A glutamate in a loop, just past the end of a helix, puts a negative charge at the edge of a largely helical site on the target, a Spo0A C-terminal domain-containing protein from Eubacteriales. The binder is a nanobody, numbered sequentially along its chain rather than by an antibody scheme. Nothing here is measured: the structures and all effects on binding come from computation.

Target: MDAEKYIVTKAMLQLGFTPGYNGFFFLRDAVLTTLRDPETLTLITKLIYAPLAKAYGTTAENIEKSIRKAASAVWNRNGGSEKTIAVLNSEYKYSDARPENRELISLICRFVEQAGETFDTDIRSRV

Starting nanobody: DVQLQASGGGSVQAGGSLRLSCVASQNVSDLVSMGWYRQVPGSQRERVALIFFGVIRYAGSVEGRFTISRDNAKNSIYLQMNNLKPEDSAVYYCRAFLDRPYWGQGTQVTVSS

This is the structural model for those sequences.
């Protein structure tokens, strides 16, 4: 597993996501794509879901739904991820509601960036 | 809240070595990341070395010369700086991330030619 996939995987585990959902891996790859080129998130279906659908042999609709399901599991869970959920809510101001996929991907990217990791993208090299 | 205390700075001749230390108020194994940043007056802080979930990354300008390490028993991280150059002169800050970033006080490193 390359270092970038490992880092995003660990960040998602810290945030309470579990790899028991197919959407975990789709979300990981979506976050990684966005960290490498943030403009991809502006056209999420064309630039994220469709390429992932091709790579995984499925549909863009299934990619989107699977990510939503993985996210719902985090927002519906009590216990071990409370601190991580509080961080996500404070950054996005959704106290009780799960963010939509675009906002979720953006929030996870910001968590990774705030932890000090920068990926190989020229557009985001300056801070 | 995470409190950080950095130390180990000083003055050294080019080609010399220094070791920086950073002690955290919490177990360093519980942190999402820890690392070292440096700042020259009038410039923004730049990342020098980072431990992120056990993965170590270095700025290209220091790779091969600097080594970051972690000692969980002492709640500390270190930056071993070898073959120092005048351009390494800066204030060095340790940084931790758990729920948000936390910064230590800076420690001055001065490398004279």
């Amino acid at each position: 597993m390359d270092a970038e996939k490992y880092i995003v995987t660990k960040a998602m585990l810290q945030l309470g996501f579990t790899p028991g959902y197919n959407g975990f891996f789709f979300l990981r790859d979506a976050v990684l794509t966005t960290l490498r080129d943030p403009e991809t998130l502006t056209l999420i279906t064309k630039l994220i879901y469709a390429p992932l659908a091709k790579a995984y042999g499925t549909t863009a609709e299934n990619i989107e739904k699977s990510i939503r399901k993985a996210a719902s599991a985090v927002w519906n869970r009590n216990g071990g991820s409370e601190k991580t959920i509080a961080v996500l809510n404070s950054e996005y101001k959704y106290s009780d509601a799960r963010p939509e996929n675009r906002e979720l991907i953006s929030l996870i990217c910001r968590f990774v960036e705030q932890a000090g990791e920068t990926f190989d993208t020229d557009i985001r090299s300056r801070v | 809240d995470v409190q950080l205390q950095a130390s180990g700075g000083g003055s050294v001749q080019a080609g010399g070595s220094l070791r920086l230390s950073c002690v955290a108020s919490q177990n360093v194994s519980d942190l999402v990341s820890m690392g070292w940043y440096r700042q020259v007056p009038g410039s923004q802080r730049e990342r020098v070395a980072l431990i992120f979930f056990g993965v170590i990354r270095y700025a290209g300008s220091v790779e091969g010369r600097f080594t970051i390490s972690r000692d969980n028993a002492k709640n500390s991280i270190y930056l071993q700086m070898n073959n120092l150059k005048p351009e390494d002169s800066a204030v060095y800050y340790c940084r931790a991330f758990l729920d948000r970033p936390y910064w230590g006080q800076g420690t001055q490193v001065t490398v004279s030619s």

At the outset, the binder's CDR2 lies across target I7, K10 and the glutamate, E117, while CDR1 and CDR3 meet target F111, Q114 and A115. Each step edits the parent sequence, the best design so far.

## Step 1: R95L + F97L

Let's talk about R95L + F97L, a CDR3 pair predicted to hurt binding badly. In the parent sequence, R95 hydrogen-bonds to the backbone of target Q114, and F97 rests against target F111, Q114 and A115. The variant has no reliable placement, and this step cannot apportion the blame.

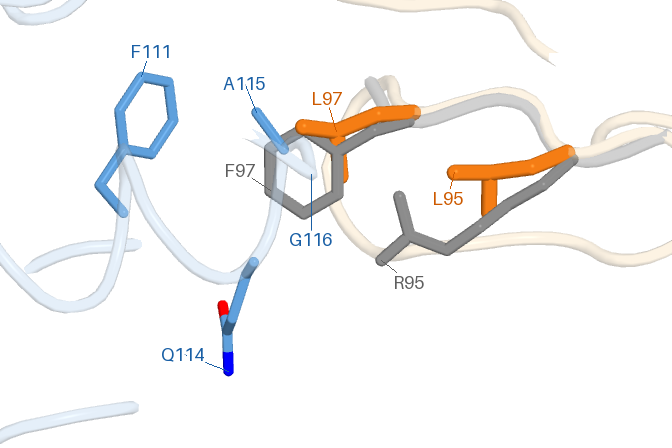
R95L + F97L overlaid on the parent pose near target F111, Q114 and A115, with old side chains gray, new ones orange and target residues blue. Each close-up shows one of several predicted models, with close polar atoms joined by dashes; the text follows the consensus of the predictions, so the two can differ.

## Step 2: F52Y

Computed against the parent sequence, F52Y is negative for binding. F52 in CDR2 touches target I7, V112, A115 and E117. Tyrosine leaves the pose uncertain, perhaps because its hydroxyl fits poorly in this mostly nonpolar patch.

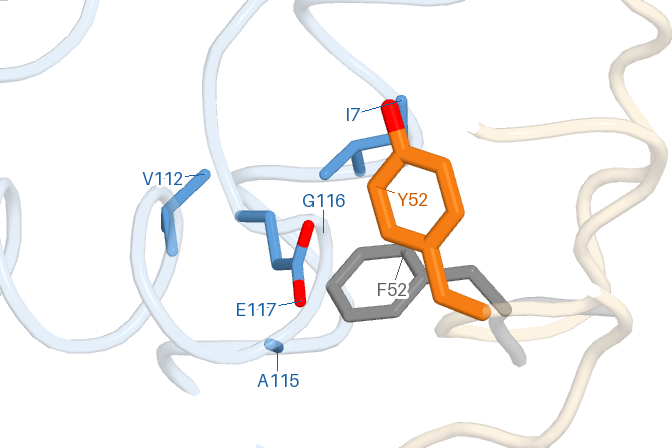
F52Y beside target I7, V112, A115 and E117.

## Step 3: R95V

With R95V in place, the target is predicted to be engaged far worse. Valine's side chain cannot replace arginine's hydrogen bond to the target Q114 backbone, and no dependable pose emerges.

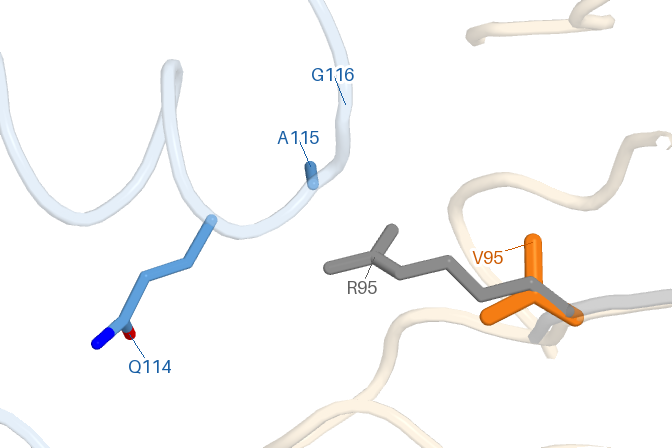
R95V overlaid on the parent pose near target Q114, A115 and G116.

## Step 4: V55I

Provided V55I is present, the binder's modelled grip stays about the same. Both side chains at this CDR2 position lean on target Y6 and I7, so the extra carbon finds no new partner. The parent sequence keeps valine.

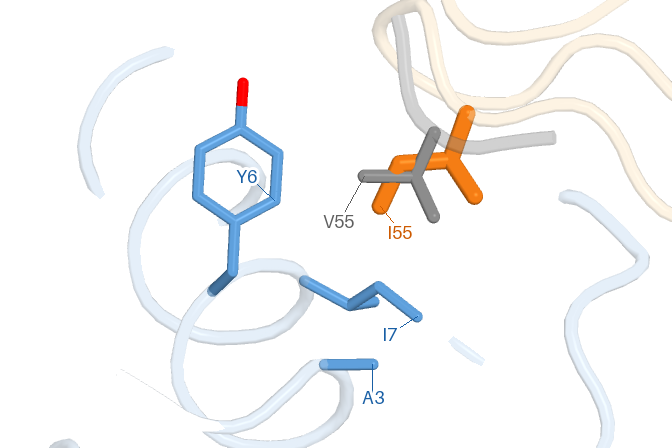
V55I beside target A3, Y6 and I7.

## Step 5: G54D + P101V

With G54D + P101V in place, the binder is predicted to outbind the parent sequence. Neither original residue touches the target consistently. Now D54 in CDR2 lies against target Y6 and hydrogen-bonds to it, a natural pairing of carboxylate and phenol, while V101 in CDR3 grazes target Q114. Framework R47 loses its hydrogen bond to target T118. Either edit could supply the gain, and both are carried forward.

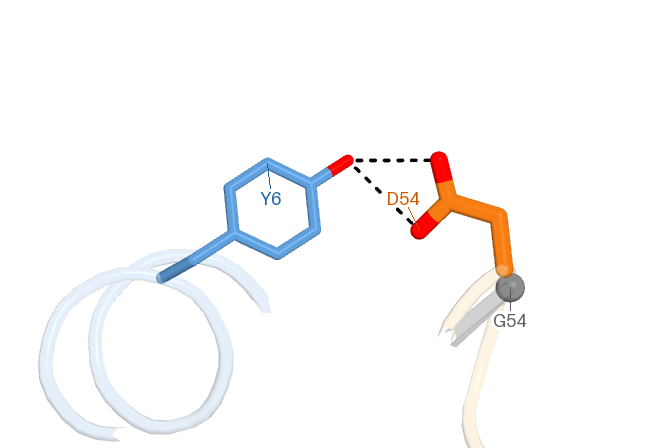
G54D beside target Y6.

## Step 6: V28I

In our computational screen, V28I leaves predicted binding essentially unchanged. Neither residue at this CDR1 position makes lasting contact with the target, and the edit is dropped.

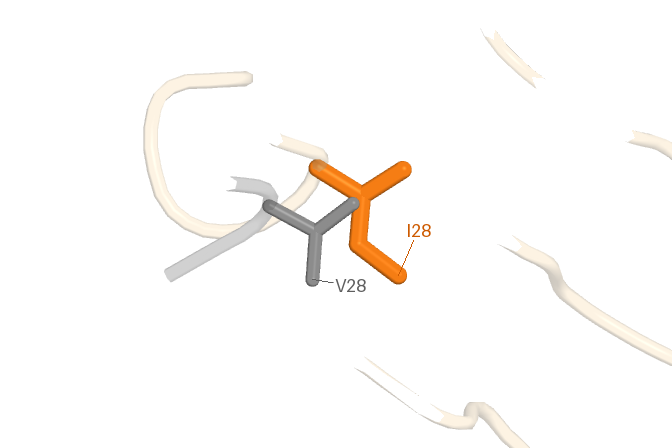
V28I, with no target residue near enough to draw.

## Step 7: F53L

Consider F53L, which makes little difference to predicted binding. Leucine meets target K10 and Q14, as this CDR2 phenylalanine does. Binder D54 trades its packing against target Y6 for a salt bridge to K10, and binder R57 reaches target I7. With no net gain, F53 stays.

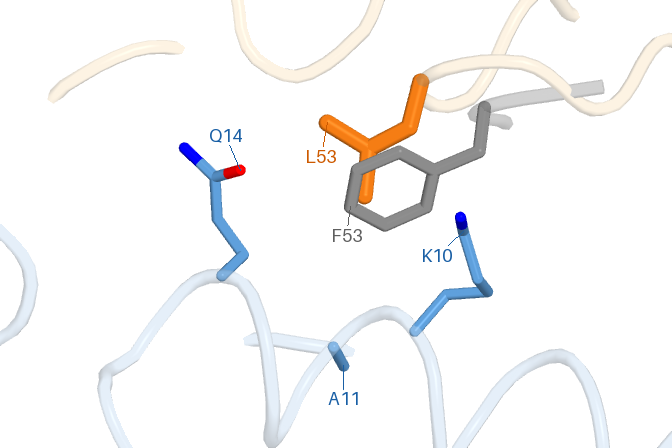
F53L beside target K10, A11 and Q14.

## Step 8: R95D

Computed against the parent sequence, R95D is strongly negative for binding. The variant cannot be placed with confidence. Arginine can donate a hydrogen bond to a backbone carbonyl at target Q114, whereas a short, negative aspartate would probably repel that oxygen.

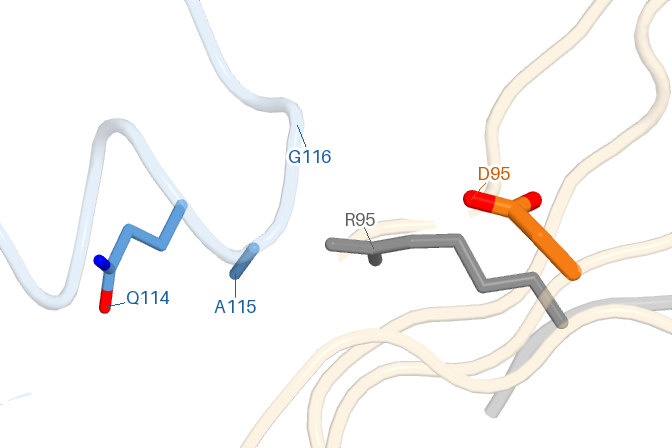
R95D near target Q114, A115 and G116.

## Step 9: F52M

With F52M in place, the target is predicted to be engaged better than by the parent sequence. Methionine keeps the ring's contacts with target I7, A115 and E117 and adds G116. The pose moves: binder F53 reaches target A11, binder R95 gains a hydrogen bond to the A115 backbone, and binder L50 leaves target E117. A flexible, nonpolar chain plausibly settles here better than either aromatic ring. F52M joins the parent sequence.

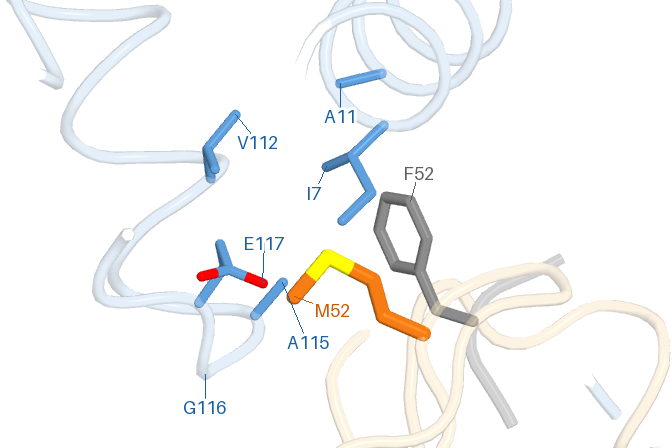
F52M among target I7, V112, A115, G116 and E117.

## Step 10: F97L

Provided F97L is present, the binder's predicted hold loosens sharply. Leucine still touches target F111, Q114 and A115, but binder R95 loses its bond to the A115 backbone. A broad ring may both cover this surface better and help position the arginine.

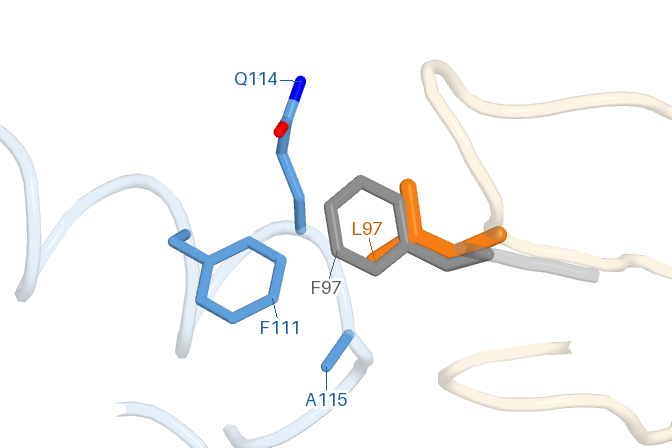
F97L against target F111, Q114 and A115.

## Step 11: V55G + R57K

With V55G + R57K in place, the modelled binder falls far short of the parent sequence. Lysine preserves R57's salt bridge to target E117, but glycine gives up valine's contacts with target Y6 and I7. The binder shifts, its M52 leaving target I7 and its R95 releasing the A115 backbone, although its D99 gains a backbone hydrogen bond to target S90. Lost nonpolar packing is a plausible cause, but neither edit is tested alone.

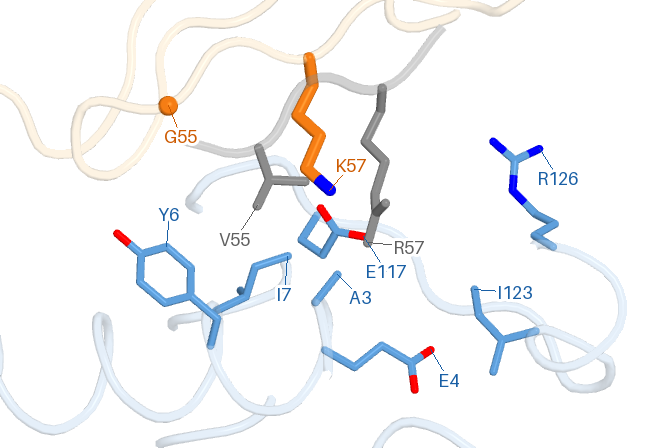
V55G + R57K near target Y6, I7 and E117.

## Step 12: F97Y

In our computational screen, F97Y leaves predicted binding about level. Tyrosine retains the contacts with target F111, Q114 and A115, though binder M52 slips off target E117. Set beside leucine, this suggests that the aromatic ring is what counts. The parent sequence keeps F97.

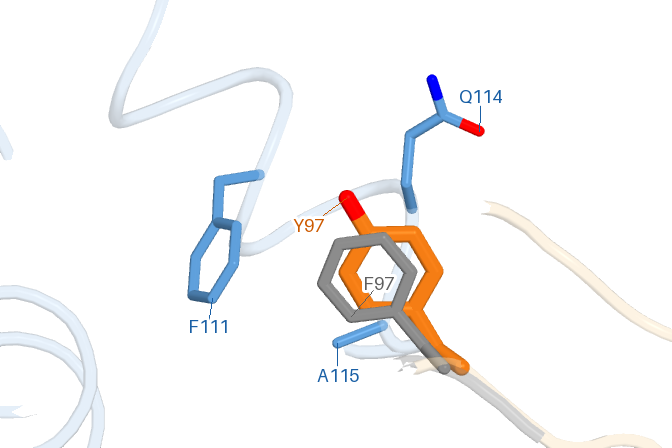
F97Y against target F111, Q114 and A115.

## Step 13: F53L + F97Y

Let's turn to F53L + F97Y, predicted to hurt binding severely. L53 adds target Q14 to F53's contacts with K10 and A11, and Y97 keeps F97's partners. But the binder repositions: V32 leaves target Q14, M52 leaves target E117, and D54 loses its hydrogen bond to target Y6, while R47 gains a salt bridge to target E117.

Each edit is neutral alone, although F53L is tested singly only before F52M arrives. The leucine may therefore conflict with either Y97 or M52.

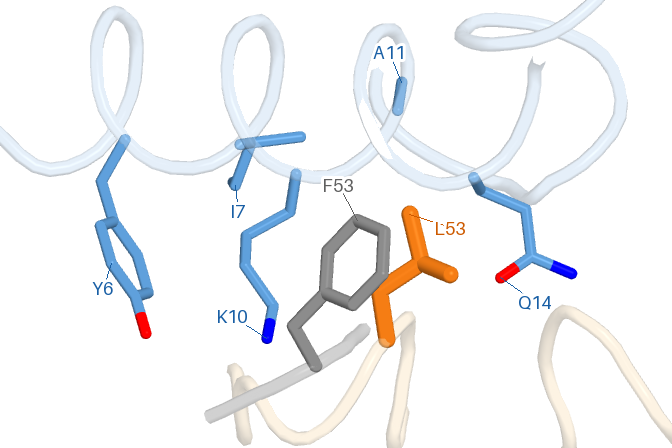
F53L beside target K10, A11 and Q14.

## Step 14: V32M

Computed against the parent sequence, V32M is strongly negative for binding. Both residues at this CDR1 position touch target Q14 and F111, and binder R47 even gains a salt bridge to target E117 and a hydrogen bond to T118. The contacts do not explain the loss.

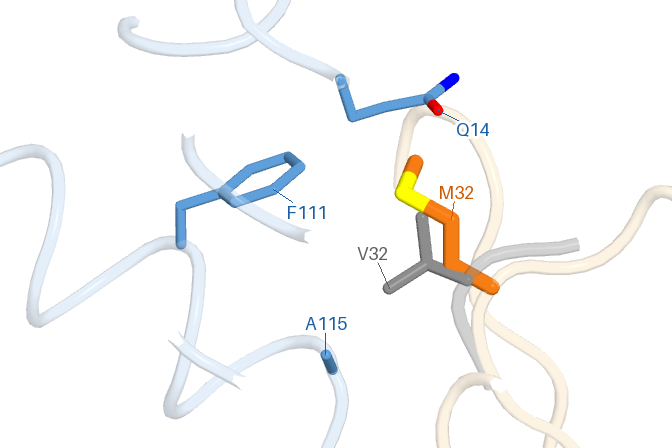
V32M beside target Q14, F111 and A115.

## Step 15: S33E + D99A

With S33E + D99A in place, the target is predicted to be engaged far worse. In the parent sequence, S33 in CDR1 sits against target A115 and hydrogen-bonds to its backbone, while D99 in CDR3 only brushes target V87. The variant's pose is unreliable. A larger, charged glutamate may not fit serine's place, but the two effects cannot be separated.

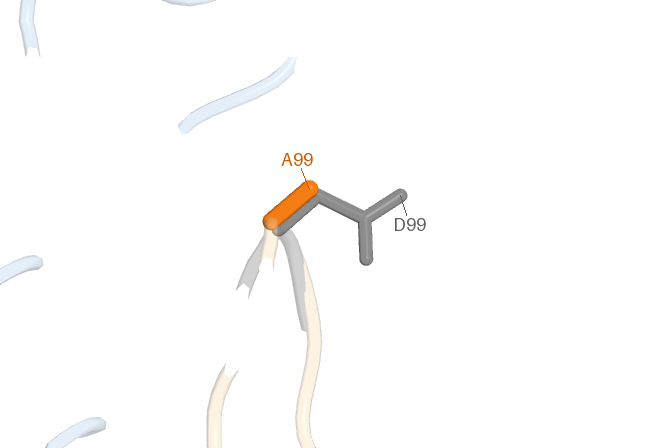
D99A overlaid on the parent pose, with no target residue near enough to draw.

## Step 16: R95L

Provided R95L is present, the binder's modelled hold loosens greatly. The hydrogen bonds to the backbone of target Q114 and A115 vanish, leucine finds no lasting partner, and the pose changes. Like valine and aspartate, it lacks arginine's reach and donor groups.

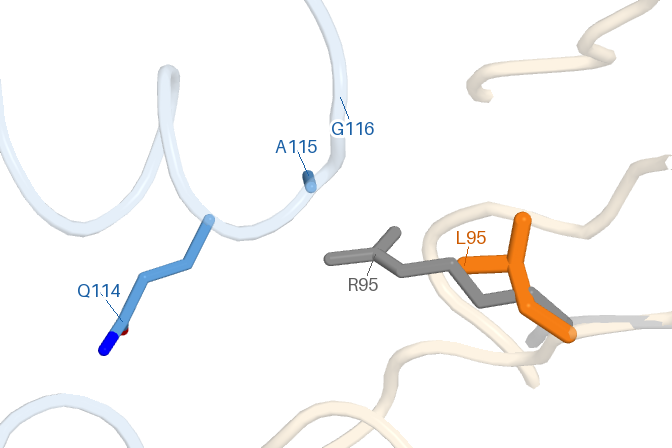
R95L near target Q114, A115 and G116.

## Step 17: D99E

With D99E in place, the binder is predicted to roughly match the parent sequence. A glancing contact with target V87 gives way to a backbone hydrogen bond with target S90, to no evident benefit. D99 stays.

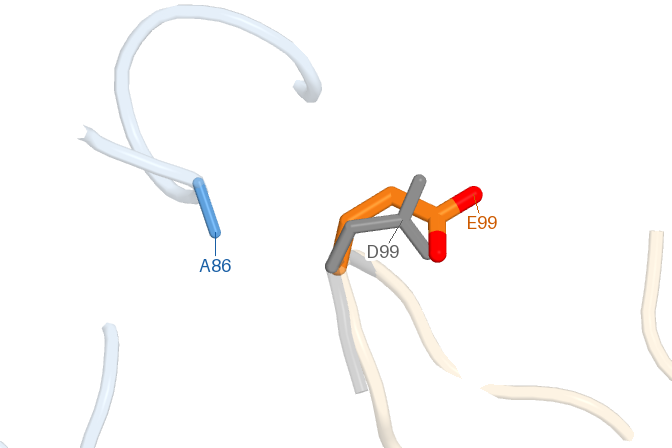
D99E near target A86.

## What the target wants

The best design carries F52M + G54D + P101V. It has a confidently modelled interface and is predicted to bind far better than the starting nanobody.

Final nanobody: DVQLQASGGGSVQAGGSLRLSCVASQNVSDLVSMGWYRQVPGSQRERVALIMFDVIRYAGSVEGRFTISRDNAKNSIYLQMNNLKPEDSAVYYCRAFLDRVYWGQGTQVTVSS

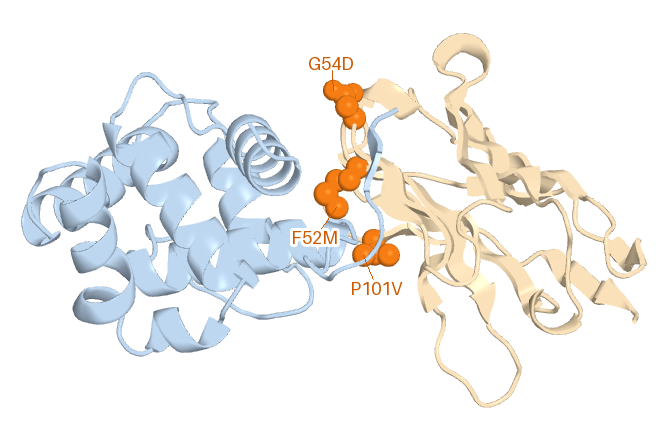
The final complex, with the target pale blue, the binder pale orange and the changed side chains as orange spheres.

The predictions favor arginine at binder position 95, bonding to the backbone of target Q114 and A115 where the helix ends, and an aromatic ring at 97 against target F111. In CDR2 they favor flexible, nonpolar methionine at 52, between target I7 and the loop, and valine or isoleucine at 55 against target Y6 and I7. Binder D54, bonded to target Y6, and V101, against target Q114, are favored as a pair. Binder S33 at target A115 and R57 at target E117 are worth retaining, though neither is tested alone.

The predictions disfavor leucine, valine or aspartate at binder position 95, leucine at 97, tyrosine at 52 and methionine at 32, along with V55G + R57K and S33E + D99A. They also caution against assuming that neutral edits such as F53L and F97Y stay neutral when combined in a changed parent sequence.